Researcher: The binder covers a surface of an NAD(P)H-dependent oxidoreductase from Hyphomicrobiales, made up of a strand, the helices flanking it and nearby loops. It is a 63-residue minibinder.

Target sequence: MCHLGGCGYTPATGGASASPTIQKRDQGGNVPKQPPGILVLAGSNRKGSFNQQLADAYAAELAKLDCTVTRILLSDYPLPLMDEDLEAEKGLPENAVRLARQFHSHQGIVVVGPEYNGTLTPLTKNMIDWISRVSTHNGQPVVPYKSKPCAIASASDGAMGGYSSLSHLRHVLSRLGMLVIPEQLSLAHASTAFDEDGSLKEGRPRTILEAACRSLVEKARLLG

Starting binder: MSAEERRLERLLEEEAEASREAREAIREKLGRPPTPKEYRELWEEYRERFRERVRRREEEERR

How do they fit together?

Modeller: Binder helix 1 runs from the target's E94, R98 and H137 to the strand at T68 and V69. A loop leads into helix 2, which lies along the target's D197, D56, R71 and D76. Every structure and binding effect here is a computational prediction, not a measurement.

Researcher: What happens with R23L in helix 1 and W43L in helix 2?

Modeller: The modelled interface deteriorates. The binder's R23 and W43 hydrogen-bond to the target backbone at V69 and R71. The leucines still touch that strand, but their side chains cannot donate hydrogen bonds. Either loss could be responsible, and the starting design remains the incumbent, the best so far.

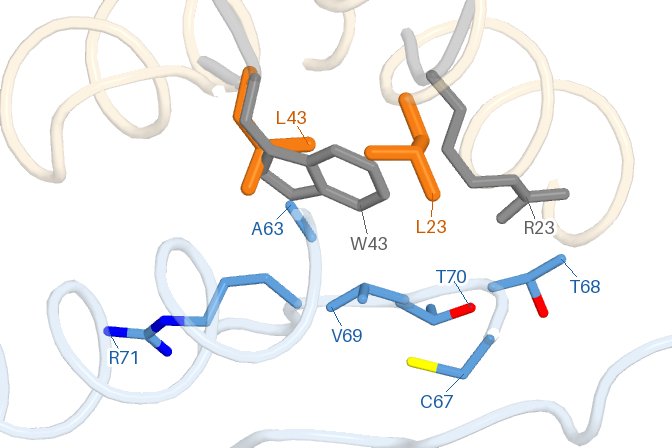
R23L and W43L beside the target's T68 to R71, with old side chains in gray, new ones in orange and target residues in blue. Here and below, any dashes link polar atoms that lie close in one sampled model; some don't hold up in repeat predictions, and the text doesn't count them.

Researcher: And R7Q with E9Y, in helix 1?

Modeller: This mutant is a poorer predicted binder. R7 forms a salt bridge with the target's E94, while E9 pairs with its R101 and hydrogen-bonds to H137 and N138. Neither uncharged replacement keeps a steady contact, and their effects cannot be separated here.

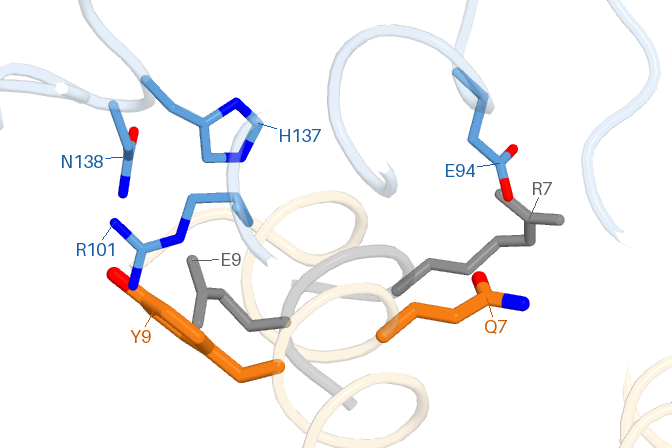
R7Q and E9Y with the target's E94, R101, H137 and N138.

Researcher: What about P36E, at the start of helix 2?

Modeller: It is predicted to be strongly deleterious. Proline nestles against the target's D56, A57, A60, G198 and S199. Glutamate gains a hydrogen bond to S199 and a salt bridge to the target's R206, but loses D56 and G198. A compact, nonpolar ring probably suits this niche better than a flexible acid.

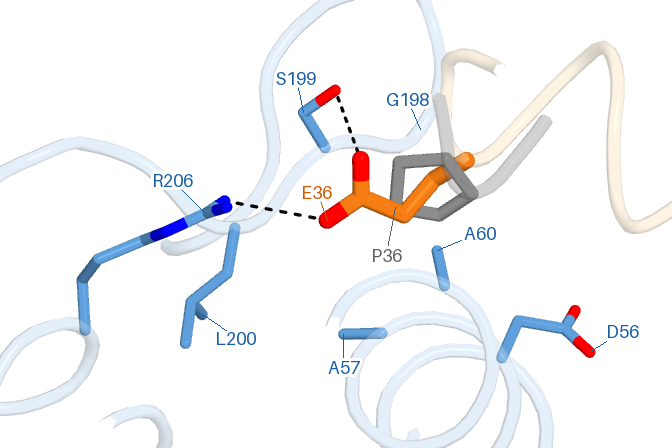
P36E among the target's D56, A57, A60, G198, S199 and R206.

Researcher: How does S19H fare in helix 1?

Modeller: It is expected to enhance affinity. Serine only grazes the target's T70, whereas histidine rests against it, so the larger side chain plausibly fills a gap. The binder's Y39 loses contact with the target's A63, but the mutant becomes the incumbent.

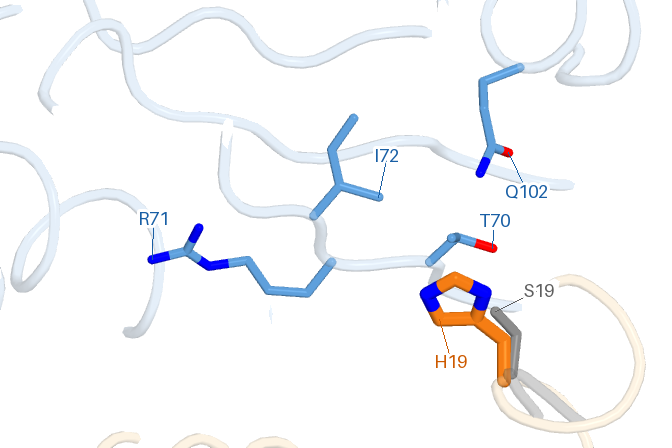
S19H near the target's T70, R71, I72 and Q102.

Researcher: With H19 in place, what does R23N do?

Modeller: The change is predicted to be neutral. Like arginine, asparagine lies against the target's T68 and V69 and hydrogen-bonds to the V69 backbone. That suggests a donor matters more here than length or charge. The incumbent keeps R23.

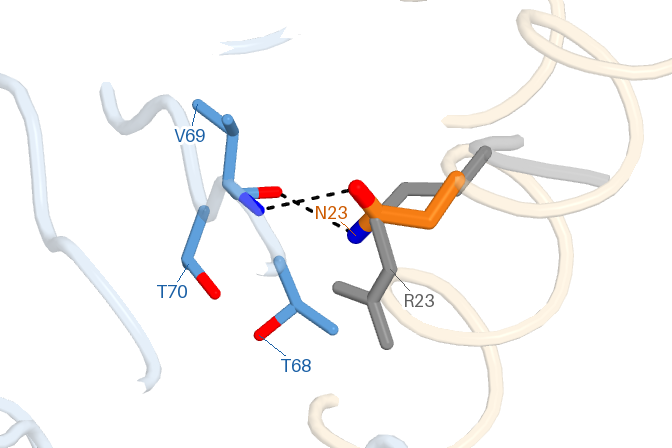
R23N beside the target's T68, V69 and T70.

Researcher: And L8F, early in helix 1?

Modeller: The modelled interface improves. Phenylalanine meets the same target residues as leucine, E94, V97, R98 and H137, and its broad ring may cover them more fully. Elsewhere the binder's L12 reaches H137 and Y39 gains A60 and A63, although E9 loses its salt bridge to R101 and E15 its hydrogen bond to Q102. F8 joins H19 in the incumbent.

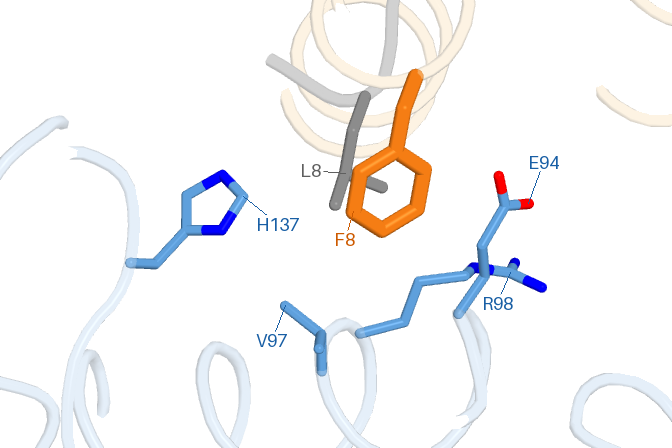
L8F with the target's E94, V97, R98 and H137.

Researcher: What about Y46K in helix 2?

Modeller: It is predicted to impair binding. Neither side chain has a steady target contact, so direct contacts do not explain it. The binder's Y39 loses the target's V69, and W43 shifts from T70 toward I72 and L73, which hints that the tyrosine supports them from within the binder. Y46 stays.

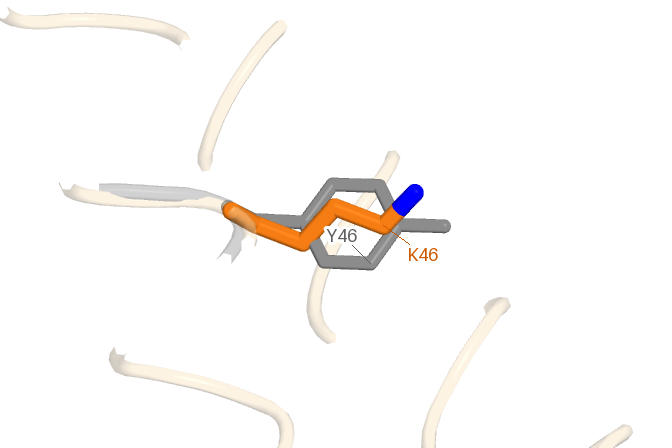
Y46K, with no target residue near enough to be drawn.

Researcher: What does the E15N mutant show, in the middle of helix 1?

Modeller: It is a far poorer predicted binder. E15 lies against the target's Y77, hydrogen-bonds to it and forms a salt bridge with R98. Shorter, neutral asparagine merely brushes T70 and Q102. The binder shifts position, with R7 losing E94 and F8 losing E94 and H137. The glutamate appears to anchor the helix.

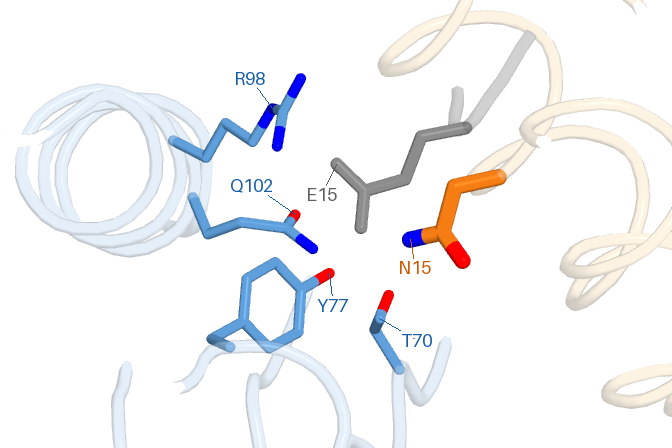
E15N with the target's T70, Y77, R98 and Q102.

Researcher: And L11D, one turn earlier?

Modeller: This is expected to reduce affinity sharply. Leucine only skims the target's R98, and aspartate makes no steady contact, even with that positive charge nearby. So small a loss hardly explains the result. Aspartate may weaken the helix or be repelled by the target's E94.

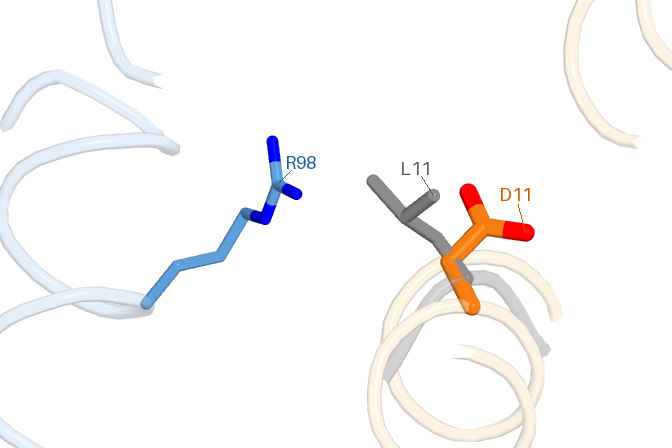
L11D near the target's R98.

Researcher: What about R7N?

Modeller: The change is predicted to be deleterious. The salt bridge to the target's E94 disappears, and asparagine makes no steady contact in its place. With position 7 changed alone, this points to the value of arginine's reach and charge.

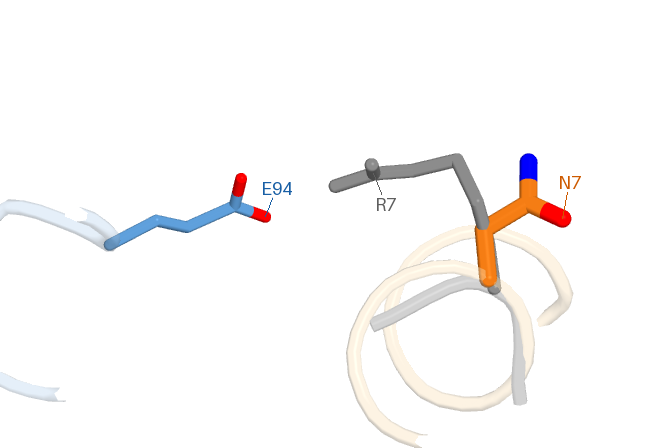
R7N near the target's E94.

Researcher: How does P34F do, in the connecting loop?

Modeller: The modelled interface deteriorates. Proline sits against the target's A63, while phenylalanine scarcely reaches A60. The binder's P33 also loses K64, and Y39 and W43 lose their hydrogen bonds to the target strand. Proline's rigidity probably shapes the loop and positions helix 2.

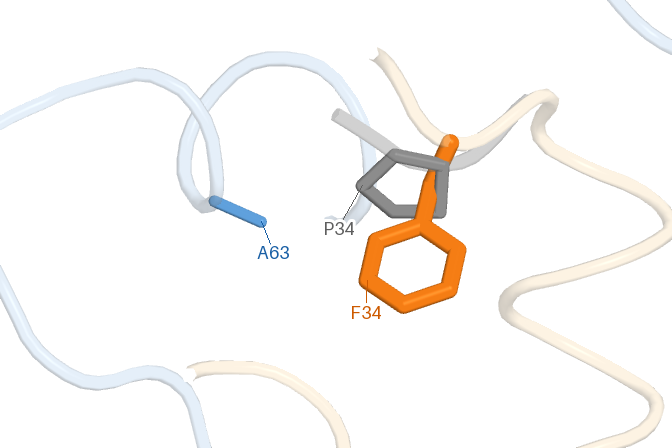
P34F near the target's A63.

Researcher: And R7M together with K37L, near the start of helix 2?

Modeller: The pair is predicted to impair binding. Methionine gives up the salt bridge to the target's E94. L37 retains lysine's contact with the target's D197, including a hydrogen bond between backbones that needs no particular side chain. Position 7 is the likelier cause given R7N, though K37L is not tested alone.

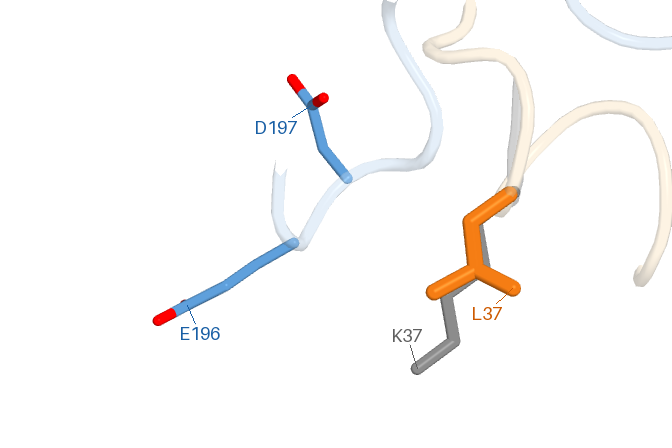
K37L beside the target's E196 and D197.

Researcher: What happens with L11V?

Modeller: This mutant is a poorer predicted binder. Valine loses leucine's marginal contact with the target's R98, and Y39 loses its hydrogen bond to the V69 backbone. Valine and aspartate are both shorter than leucine and less suited to helices, which may account for both results.

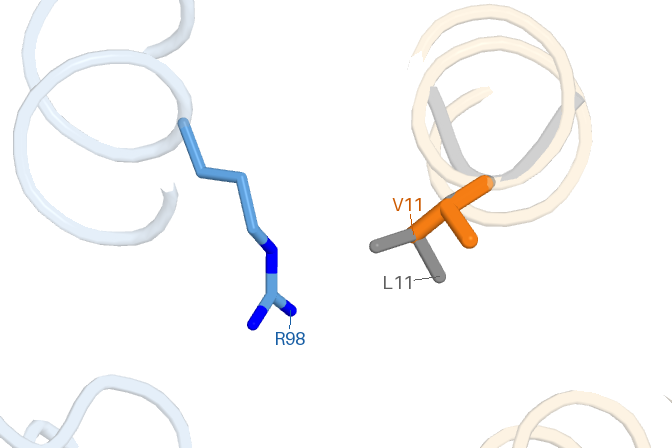
L11V near the target's R98.

Researcher: What about W43N with R47F, in helix 2?

Modeller: Together they are predicted to be beneficial. Asparagine keeps tryptophan's hydrogen bond to the target's R71 backbone but gives up packing against T70 and R71. Phenylalanine loses arginine's contact with L73 and salt bridge to D76, and only grazes D76. These losses do not explain the gain, and neither change can be credited alone. Both enter the incumbent.

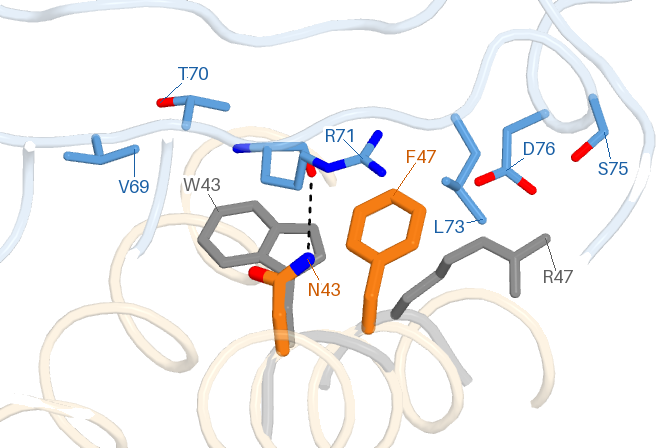
W43N and R47F with the target's T70, R71, L73 and D76.

Researcher: On that background, what does Y39F do in the same helix?

Modeller: Predicted binding is essentially unchanged. Both rings lie against the target's A59, A60, A63, V69 and R71, so the hydroxyl seems dispensable here. The incumbent keeps Y39.

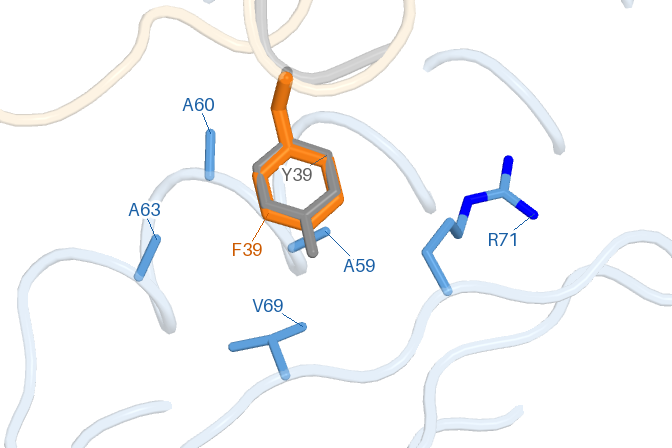
Y39F with the target's A59, A60, A63, V69 and R71.

Researcher: And R23L on its own?

Modeller: It is expected to reduce affinity. Leucine keeps the packing against the target's T68 and V69 but loses the hydrogen bond that R23 now makes to T70. Since asparagine was tolerated earlier, hydrogen bonding to this strand looks like the useful feature.

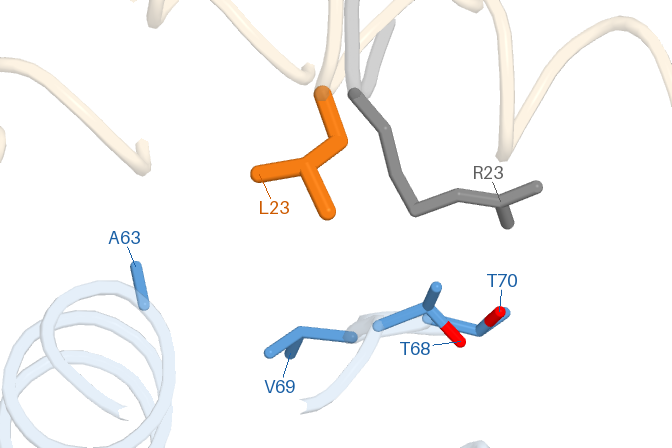
R23L with the target's T68, V69 and T70.

Researcher: What about its neighbour, with A22V?

Modeller: This is predicted to be neutral. Neither residue makes steady contact with the target, and nearby adjustments go both ways: R23 trades packing on V69 for a hydrogen bond to its backbone. A22 stays.

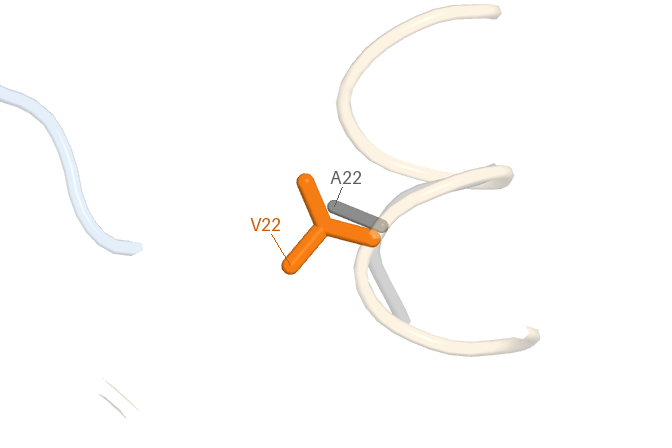
A22V, with no target residue close enough to be drawn.

Researcher: And F8P with L11Y?

Modeller: The modelled interface deteriorates severely. Proline keeps the target's E94 and V97 but loses R98 and H137, and E9 no longer hydrogen-bonds to H137. Y11 does gain packing on E94 and R98. Proline disrupting helix 1 is a plausible cause, but neither change is isolated.

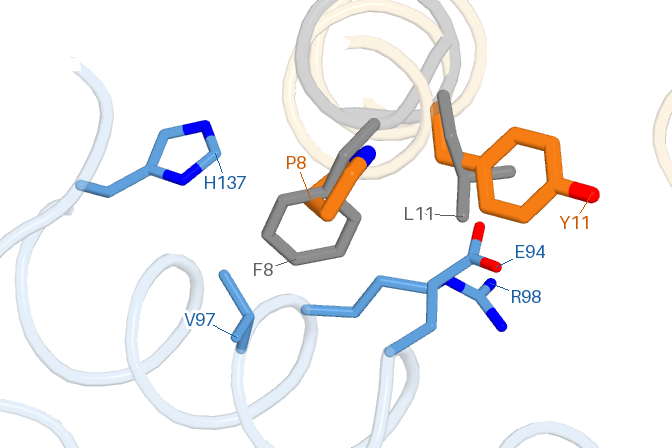
F8P and L11Y with the target's E94, V97, R98 and H137, the old binder laid onto the new pose.

Researcher: Which design comes out best overall?

Modeller: The one carrying L8F, S19H, W43N and R47F. It is a far better predicted binder than the start, with a confidently modelled interface.

Final binder: MSAEERRFERLLEEEAEAHREAREAIREKLGRPPTPKEYRELNEEYFERFRERVRRREEEERR

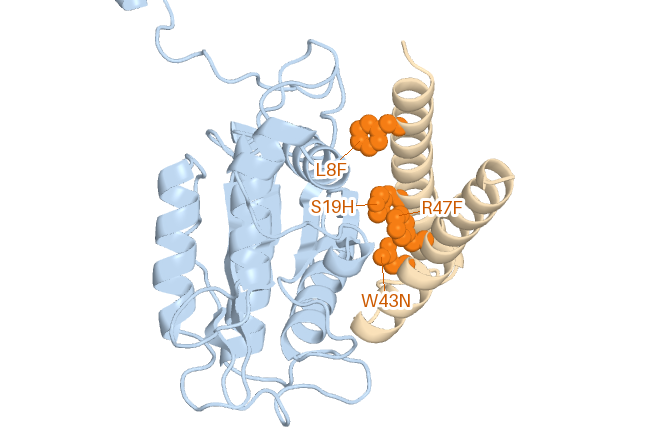
The final complex, with the target in pale blue, the binder in pale orange and side chains that differ from the start as orange spheres.

Researcher: So what does this target want from a binder?

Modeller: On binder helix 1, the predictions favor arginine at 7 facing the target's E94, an aromatic ring at 8 over V97 and H137, and glutamate at 15 for Y77 and R98. They also favor leucine at 11, histidine at 19 against T70, and a hydrogen-bond donor at 23 for the strand.

Further along, they favor prolines at 34 and 36, an aromatic ring at 39 and the tyrosine at 46. N43, which bonds to the target's R71 backbone, is supported only together with F47. The binder's E9, L12, R40 and R51 also contact the target, but none is varied alone.

The predictions argue against removing the charge at 7 or 15, shortening 11, putting leucine at 23, introducing an acid at 36 and, probably, placing proline inside helix 1.